# Side-chain swaps in an antibody Fv against a (2Fe-2S)-binding protein

The antibody covers a patch on a (2Fe-2S)-binding protein from Betaproteobacteria that comprises a loop rich in glycine and cysteine, a neighbouring helix and the C-terminal tail.

Target sequence: MPIVKFIDLEGAEHTVEAEIGQSVMQVGIANLVPDLVSECGGNCACASCHALVDEGWLDRLEPPQQLEADMLTCVQDYRSNSRLTCQIKMRPELDGLIVRVVNNGY

Starting design: VH: QVQLVESGGGLVQPGGSLRLSCAASGFDMRRSVVSWVRQAPGKGLEWVSAIIGRLGSPYYADSVKGRFTISRDNSKNTLYLQMNSLRAEDTAVYYCARRGLRFLSFGAFDVWGQGTLVTVSS VL: QSALTQPASVSGSPGQSITISCTGTSSDIGGYNTVSWYQQHPGKAPKLMIYGVSKRASGVSNRFSGSKSGNTASLTISGLQAGDEADYYCSSVIANTAEVVFGTGTKVEIK

The two are predicted to dock like this:
């Protein structure tokens, strides 16, 4: 099973196993990664699942589709490595993916 | 305070055109989802179109694709709906509505304008 | 996408509780937390009452509550008052689209 490393707001690392086809958001929430939330449930309607993909991994992801790209411009701290984690599906090629949790609130 | 004010409604014949405006105050449209929602007389609410975020990408309901164009003037913080090839079924009150800034109101419209009436009649 | 299904009308006596149903699919209601409810008095714009399935909008009485089970969302109004007589619409976002779908609307009558 591929693994994902989440880096929480305190800098602590959470290395967790993912099932193929799960979203990165689902993996993080199922493994109780701190401060990763999914207020809308992952339908690309809210952006609460916004996180930063490690720059070394960014080129291995498909670029966000138009709706995700548009929604990302509504987040408070948008960066070039910003993604909505509900839109990234785990596959074998993403084994070792690194994601940094960000504060999407206030 | 957050406010949306629509204008530009009126009576138009089938096949005609009309441009609606929605002036926003109290928030930056570039950081939100702003939409047109319409309501035919005696009928329910229908989503028509939206413009999303800084990129300003337009989205349309199937019923208006190819006939309506949503746009935004960022310097005036104003949303527009250009309606062409109007039909009797386009008769409705047109509302401008915002999905809020915090988590985009979970998809909900938290601010609405007062509406502007468009009547398409031969 | 078809409108979400609501009863055409619901009635109750003052002080009673009523519940309005809103039925859709897994792609709008069942799988997600984007259900909202609007109150609309004649000649007025809709007013947001409930969002995120169960969260009350600012200034909305705790007599209004929302919930969902499966593909059906519900709005409950307790302590029914004359001012609650209005049309009520549910709404949700269609998953992974910009499209918002509204319910067919429910007229609440006080009898």
């Amino acid at each position: 099973m591929p693994i994902v490393k989440f880096i929480d707001l305190e800098g602590a690392e959470h290395t967790v196993e993912a099932e193929i086809g799960q979203s990165v958001m689902q993996v993080g929430i199922a493994n109780l990664v701190p401060d990763l939330v999914s207020e809308c449930g992952g339908n690309c309607a809210c952006a609460s699942c916004h996180a930063l993909v490690d720059e070394g991994w960014l080129d291995r992801l498909e670029p966000p589709q138009q709706l995700e790209a548009d929604m990302l411009t509504c987040v408070q701290d948008y960066r070039s490595n910003s993604r909505l984690t509900c839109q990234i599906k785990m596959r074998p090629e993403l084994d070792g993916l690194i994601v940094r949790v960000v504060n999407n609130g206030y | 305070q957050v406010q949306l004010v629509e204008s530009g409604g009126g009576l138009v014949q089938p096949g005609g055109s009309l441009r609606l405006s929605c002036a926003a105050s109290g928030f930056d449209m570039r950081r939100s989802v702003v939409s047109w929602v319409r309501q035919a007389p005696g009928k329910g609410l229908e989503w028509v179109s939206a413009i999303i975020g800084r990129l300003g990408s337009p989205y349309y309901a199937d019923s208006v694709k190819g006939r309506f164009t949503i746009s935004r003037d960022n310097s005036k913080n104003t949303l527009y709906l250009q309606m062409n090839s109007l039909r009797a079924e386009d008769t409705a009150v047109y509302y401008c509505a915002r999905r809020g800034l915090r988590f985009l109101s979970f998809g909900a419209f938290d601010v609405w304008g007062q509406g502007t009436l468009v009547t398409v009649s031969s | 996408q078809s409108a979400l299904t609501q009863p055409a009308s619901v009635s109750g006596s003052p002080g009673q509780s009523i519940t309005i149903s809103c039925t859709g699919t897994s792609s709008d209601i069942g799988g997600y937390n984007t259900v909202s409810w609007y109150q609309q008095h004649p000649g007025k714009a809709p007013k947001l009452m409930i969002y995120g399935v169960s969260k009350r909008a600012s200034g909305v009485s705790n007599r209004f509550s929302g919930s969902k089970s499966g593909n059906t969302a519900s709005l409950t109004i307790s302590g029914l008052q004359a001012g609650d007589e209005a049309d009520y619409y549910c709404s949700s976002v269609i998953a992974n689209t910009a499209e918002v779908v509204f319910g067919t609307g429910t007229k609440v009558e006080i009898k």

Numbering is sequential along each chain. Binder residues carry the prefix VH or VL, and residues without a prefix belong to the target. At the start, VL lies along the loop from Glu39 to Ala45, CDR-H2 meets the helix around Asp70, and CDR-H3 reaches loop, helix and tail. All structures, and the effects judged from them, come from computation and not from measurement. Each candidate is made from the best design so far, called the current lead, and compared with it.

## 1. VH L55R and L104F

The variant with VH L55R and L104F is predicted to bind about as well as the current lead. VH Arg55 trades packing against Ala69, Asp70 and Thr73 for a salt bridge to Asp70. VH Phe104 keeps the leucine's contacts with Cys46, Met71 and Cys74 and adds Ala47, while VH Ser57 loses its hydrogen bond to Gln66. Gains and losses may cancel, and neither swap is kept.

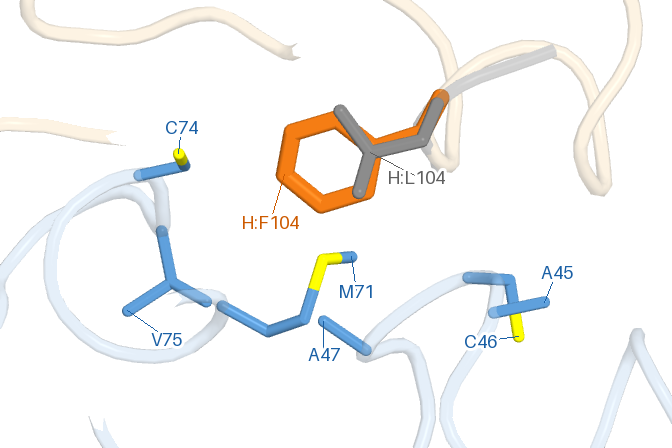
VH L104F is shown with the old side chain gray, the new one orange, and target residues including Cys46, Met71 and Cys74 blue. The close-ups each come from a single predicted structure, whose polar contacts are dashed; the text follows the consensus of the predictions, so the two can differ.

## 2. VH R102E and L104R

With VH R102E and L104R, predicted binding persists essentially unchanged, and the starting design stays. VH position 102 has no stable contact with either charge. VH Arg104 leaves Cys46, Met71 and Cys74 to lie against Tyr106, which suggests that the leucine's nonpolar contacts are replaceable in this design.

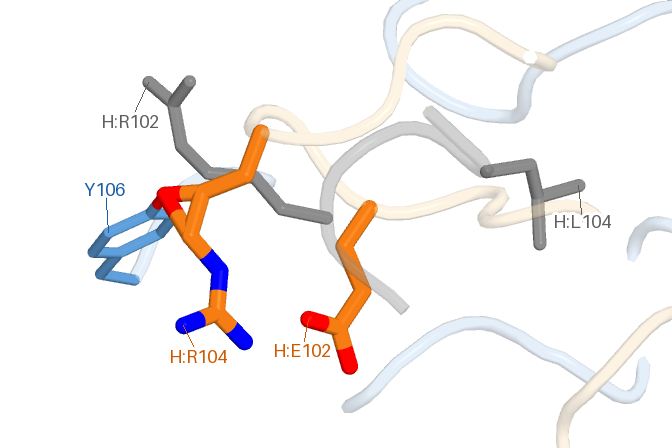
VH L104R and R102E appear with Tyr106, the old binder overlaid on the new pose.

## 3. VH R30L and Y59W

Taken as a pair, VH R30L and Y59W appear neutral for modelled binding and are not adopted. VH position 30 only grazes Thr73 either way. VH Trp59 preserves the tyrosine's packing against Leu67 and hydrogen bond to Asp70, and also reaches Gln66. Both aromatic side chains carry a hydrogen-bond donor, which may explain the tolerance.

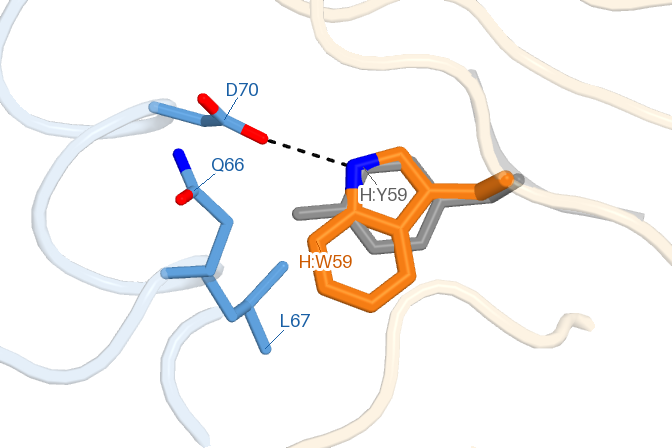
VH Y59W is shown beside Gln66, Leu67 and Asp70.

## 4. VH S32I, G53P and L104N

Together, VH S32I, G53P and L104N sharply lower predicted affinity and are discarded. VH Ile32 loses a marginal contact with Cys74, which VH Pro53 now rests against. VH Asn104 gives up Cys46, Met71 and Cys74 and, unlike the earlier arginine, finds no new partner. That loss could matter, as could proline's constraint on the CDR-H2 backbone.

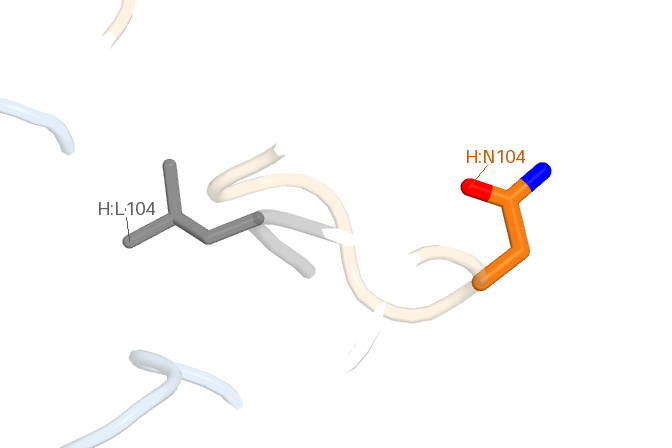
VH L104N is shown with the old binder overlaid on the new pose and no target residue close enough to draw.

## 5. VH I52V, L55N and Y59D

The swaps here are VH I52V, L55N and Y59D, and computed binding worsens greatly. The shorter VH Val52 loses Met71, VH Asn55 exchanges its helix packing for a hydrogen bond to Asp70, and VH Asp59 holds neither Leu67 nor Asp70. Reduced nonpolar coverage and a carboxylate near Asp70 are both plausible causes. The current lead stands.

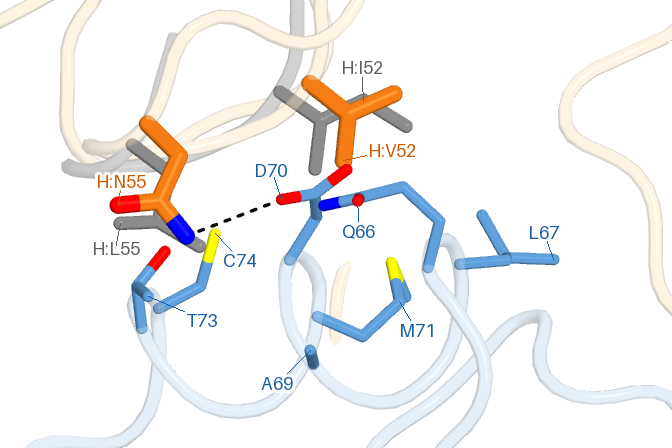
VH L55N and I52V face helix residues including Asp70, Met71 and Thr73.

## 6. VH G53L and R99Y, VL G31T

In the model, VH G53L and R99Y with VL G31T seem to leave complex formation unaffected, and none is retained. VH Leu53 gains packing against Met71 and Cys74, and VL Lys55 forms a salt bridge with Glu39. These gains may offset the hydrogen bonds lost from VH Arg99 to the Ala45 backbone and from VH Arg54 to Thr73. VL position 31 still only brushes Gly41.

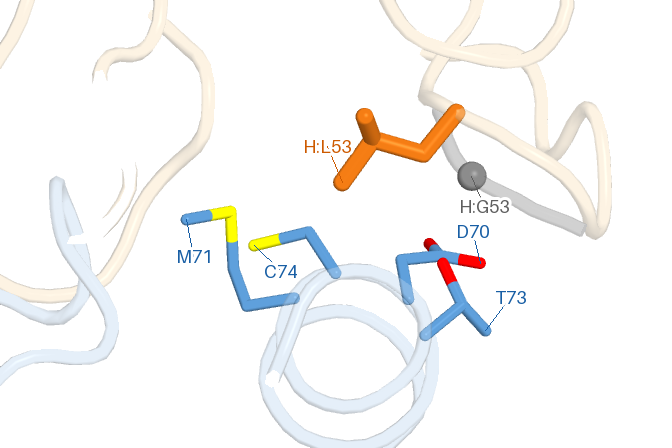
VH G53L is shown with Asp70, Met71, Thr73 and Cys74.

## 7. VH S32Q and F103H, VL D28N

The variant with VH S32Q, VH F103H and VL D28N is a better predicted binder and becomes the current lead. Where VH Phe103 lay against Ser48 and Asn104, the histidine uses its backbone to hydrogen-bond with Glu39. VH Leu101 gains Met71 and Cys74, and VH Phe106 gains Cys40, although VL Asn33 loses its bond to Glu39. The other two swaps add no contacts, so a resettled CDR-H3 is the likely, though unisolated, cause.

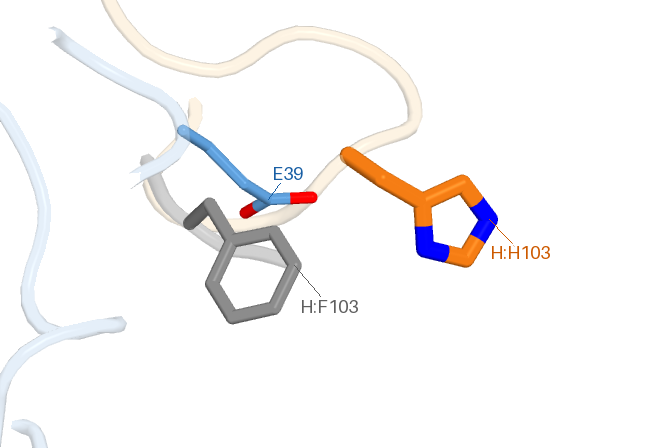
VH F103H appears with Glu39, the old binder overlaid on the new pose.

## 8. VH R54P and Y59D

With VH R54P and Y59D, predicted binding deteriorates severely, and both are dropped. VH Pro54, which has no backbone NH to donate, loses the hydrogen bond and packing with Thr73. VH Asp59 loses the bond to Asp70, as does VH Ser57. The pose shifts, and new contacts from VH Arg102 to Asp70 and Thr73 apparently fail to compensate.

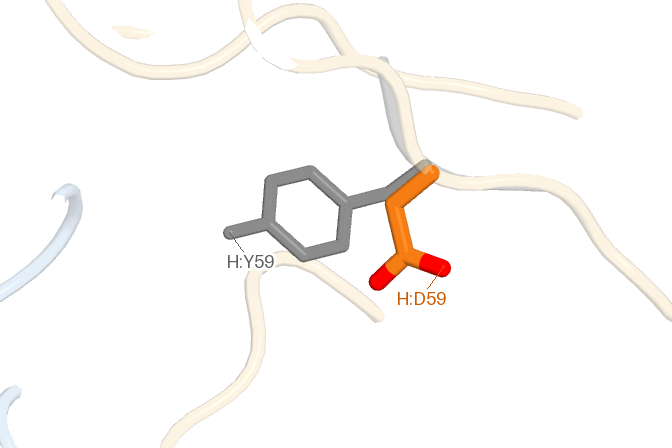
VH Y59D is shown with the old binder overlaid on the new pose and no target residue within drawing range.

## 9. VH L101I and R102M

Taken together, VH L101I and R102M appear to favor modelled binding, and both are carried forward. VH Ile101 keeps Met71 and Cys74, while its backbone hydrogen bond moves from Tyr106 to the backbone of Ala47. VH Met102 settles against Ala47, Ser48 and Asn104, whereas the arginine lay against Tyr106. A flexible, uncharged side chain may fit better between loop and tail. VL Asn33 also regains its bond to Glu39.

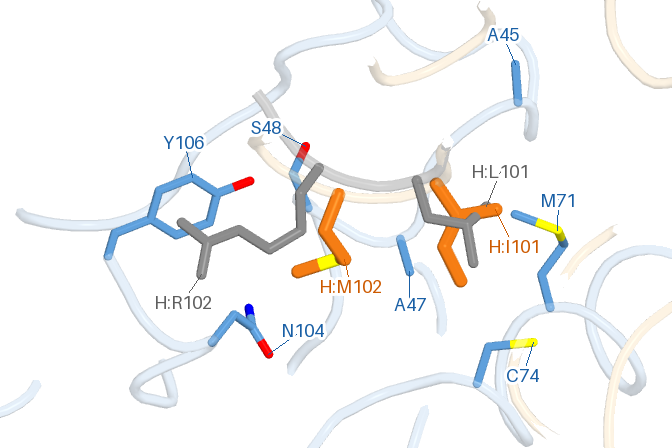
VH L101I and R102M are shown among residues including Ala47, Ser48, Met71, Cys74 and Asn104.

## 10. VH V33T and R54L, VL T97D

In combination, VH V33T, VH R54L and VL T97D greatly reduce predicted affinity and are rejected. Local contacts explain little: VH Leu54 retains the arginine's interactions with Thr73, VH Thr33 loses only a faint touch on Met71, and VL Asp97 still skims Asn43 and Leu67. The cost may be indirect, since VH Arg99 and VH Ile101 lose their bonds to the backbone at Ala45 and Ala47.

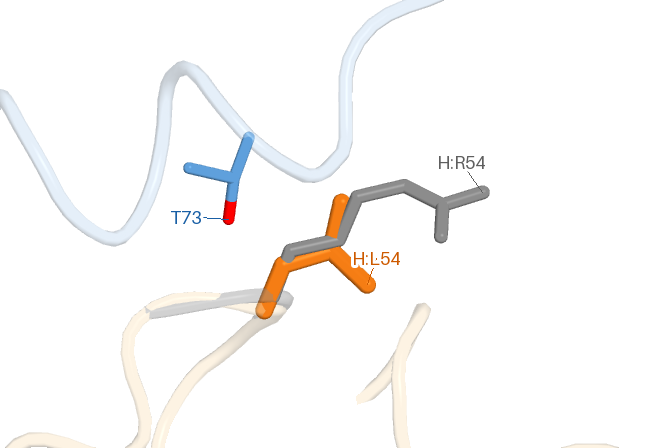
VH R54L is shown next to Thr73.

## 11. VH R31T and L55G

This candidate carries VH R31T and L55G, and computed binding improves, making it the current lead. VH Thr31 gives up the arginine's hydrogen bond to the Val75 backbone and merely grazes Cys74. VH Gly55 loses the packing against Asp70 and Thr73, and VL Asn33 again releases Glu39. These contacts do not explain the gain.

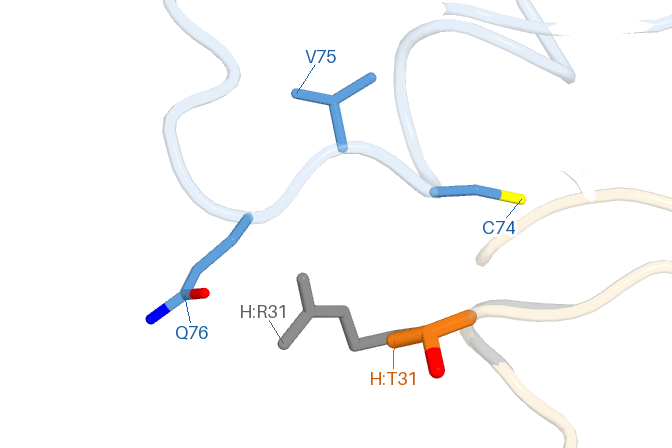
VH R31T is shown near Cys74, Val75 and Gln76.

## 12. VH R30S, I101L and H103F

Relative to the current lead, VH R30S, I101L and H103F seem to strongly disfavor the modelled complex and are not kept. VH Leu101 retains Cys74 but loses Met71 and the backbone bond to Ala47. VH Phe103 touches Glu39, Asn104 and Tyr106 without the histidine's hydrogen bonds. VH Ser30 loses only a slight contact with Cys74, so the two reversions are the likelier cause.

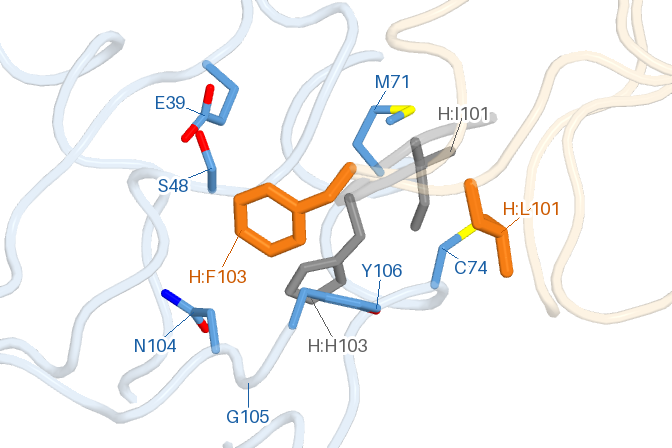
VH H103F and I101L appear with residues including Glu39, Met71, Cys74, Asn104 and Tyr106.

## 13. VL Y32F and T34V

The variant with VL Y32F and T34V is predicted to be a far worse binder and is set aside. Each swap removes a hydroxyl. VL Phe32 still covers Gly41 to Asn43, while VL Val34 touches Cys40 and Asn43 but cannot form the threonine's hydrogen bond to the latter. VH His103 also loses its bond to Asn104. The target loop seems to need polar partners as well as a matching shape.

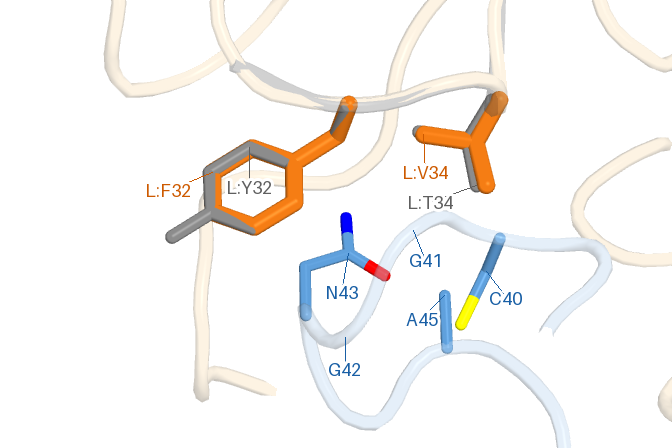
VL Y32F and T34V are shown along Cys40, Gly41, Gly42, Asn43 and Ala45.

## 14. VH G100Y, VL Y32S and N96H

With VH G100Y, VL Y32S and VL N96H, expected binding deteriorates steeply, and the current lead remains. The small VL Ser32 uncovers Gly41 and Gly42 and scarcely reaches Asn43. VL His96 keeps the backbone pairing with Asn43 but loses the hydrogen bond to Gln87. VH Tyr100 loses the glycine's light touch on Ala45, and its bulk may disturb CDR-H3, where VH His103 releases Glu39 and Asn104 as hydrogen-bond partners.

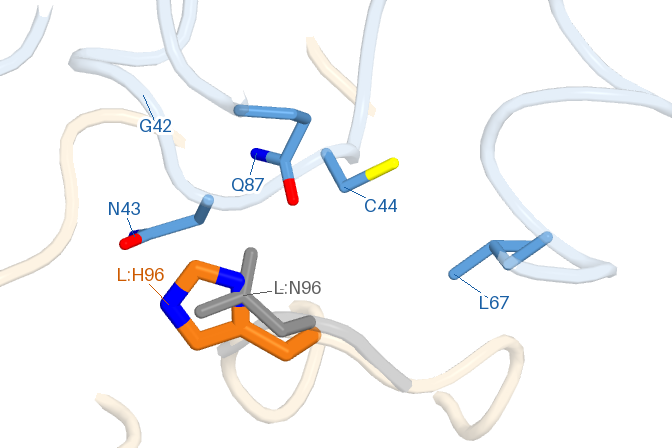
VL N96H is shown with residues including Asn43 and Gln87.

## 15. VH Y59F and R99S

As a pair, VH Y59F and R99S appear to disfavor predicted binding and are not adopted. Lacking the hydroxyl, VH Phe59 cannot bond to Asp70 and only brushes Leu67. VH Ser99 loses Ala45, although VH Ser105 and VH Phe106 take up contact there, and VH His103 loses its hydrogen bonds. Either swap could be responsible.

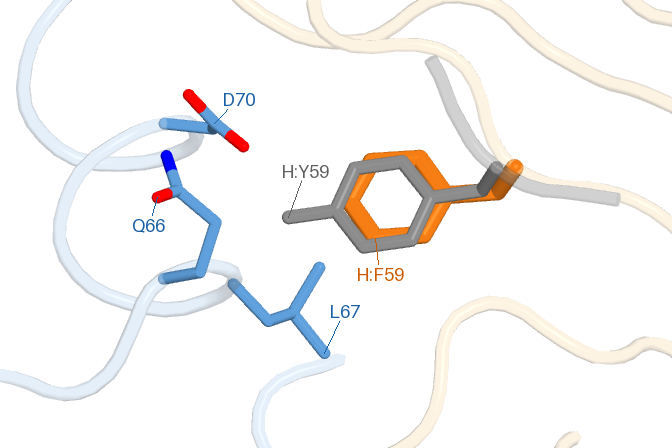
VH Y59F is shown beside Gln66, Leu67 and Asp70.

## 16. VH R99P, VL G31A

Introducing VH R99P and VL G31A lowers computed affinity by a wide margin, and both are discarded. VH Pro99 loses the bond and packing with Ala45, and VH Ile101 loses Ala47, Met71 and Cys74, while VH Phe106 moves onto Ala45 and Met71. VL position 31 still grazes Gly41, so distortion of CDR-H3 by proline is the more plausible explanation.

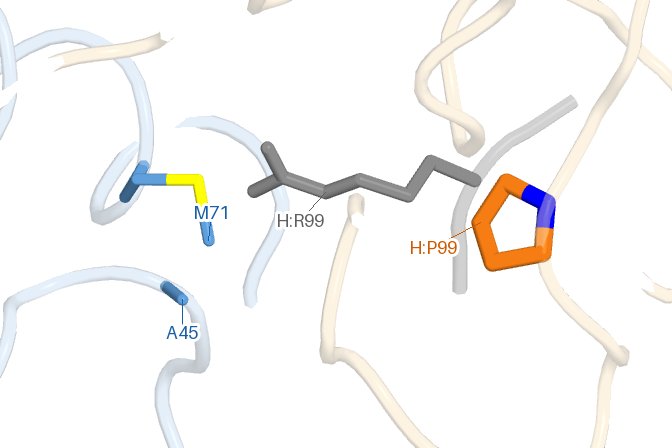
VH R99P is shown with Ala45 and Met71.

## 17. VH T31A and H103D

The swaps in this candidate are VH T31A and H103D, and predicted binding worsens, so neither is kept. VH position 31 stays in marginal contact with Cys74. VH Asp103 loses the bonds to Glu39 and Asn104 and the packing against Gly105, and hardly reaches Tyr106. Repulsion from Glu39 may contribute.

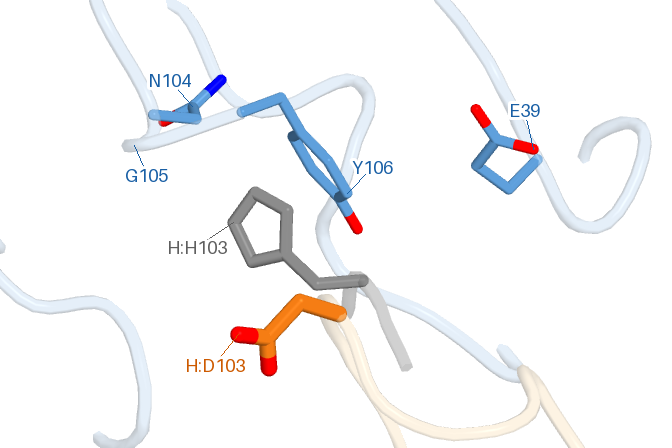
VH H103D is shown with Glu39, Asn104, Gly105 and Tyr106.

## 18. VH R54Q and G100I, VL A95Q

Relative to the current lead, VH R54Q, VH G100I and VL A95Q seem to heavily disfavor complex formation in the model and are rejected. VH Gln54 preserves the interactions with Thr73, and VL Gln95 still skims Asn43. VH Ile100 makes no stable contact, while VH Arg99 loses its bond to Ala45, VH Met102 loses Ser48 and VH Ile52 loses Met71. Bulk in place of the glycine may again displace neighbouring residues.

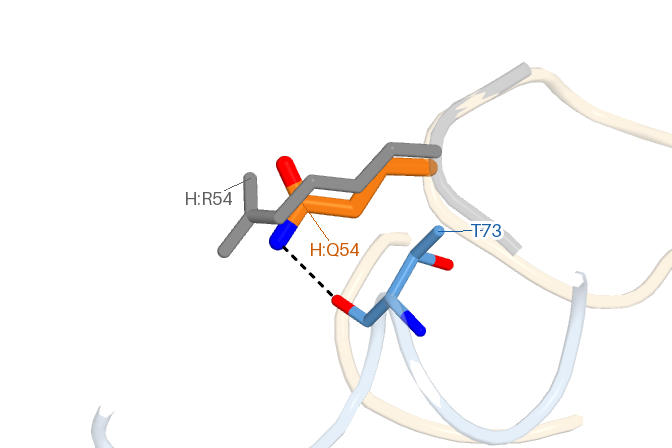
VH R54Q is shown next to Thr73.

## The final design and what the target favors

Candidate 11 is the overall best and is predicted to bind far better than the start. It carries VH R31T, S32Q, L55G, L101I, R102M and F103H, plus VL D28N.

Final design: VH: QVQLVESGGGLVQPGGSLRLSCAASGFDMRTQVVSWVRQAPGKGLEWVSAIIGRGGSPYYADSVKGRFTISRDNSKNTLYLQMNSLRAEDTAVYYCARRGIMHLSFGAFDVWGQGTLVTVSS VL: QSALTQPASVSGSPGQSITISCTGTSSNIGGYNTVSWYQQHPGKAPKLMIYGVSKRASGVSNRFSGSKSGNTASLTISGLQAGDEADYYCSSVIANTAEVVFGTGTKVEIK

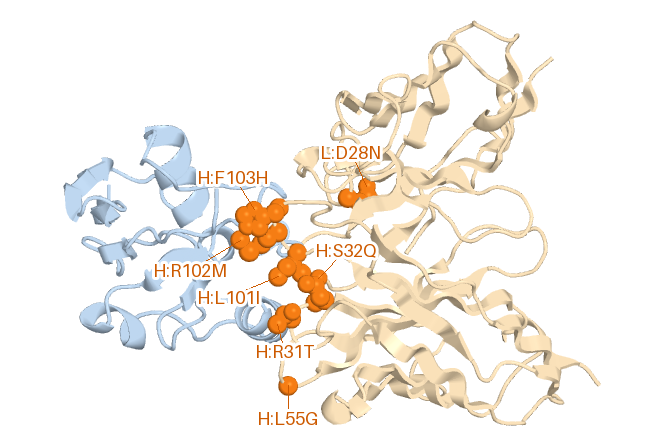
The final complex is shown with the target pale blue, the binder pale orange and the side chains that differ from the start as orange spheres.

Every candidate combines swaps, so preferences at single positions are inferences. In CDR-H3, the predictions favor nonpolar VH Ile101 against Met71 and Cys74, flexible VH Met102 between loop and tail, and VH His103 hydrogen-bonding to Glu39 and Asn104. On the helix, they favor VH Ile52 over Met71 and an aromatic hydrogen-bond donor at VH position 59, which joins VH Ser57 at Asp70. Along the loop, they favor aromatic VL Tyr32 over the glycines, with polar VL Thr34 and VL Asn96 engaging Asn43 and Gln87.

The predictions disfavor designs with aspartate at VH position 59 or 103, near the target's acidic residues, bulk at VH position 100, proline at VH position 53, 54 or 99, or both hydroxyls removed at VL positions 32 and 34. VH Arg54 and VH Arg99 are safest retained, although one candidate tolerates tyrosine at the latter. Side-chain packing from VH position 55 appears dispensable.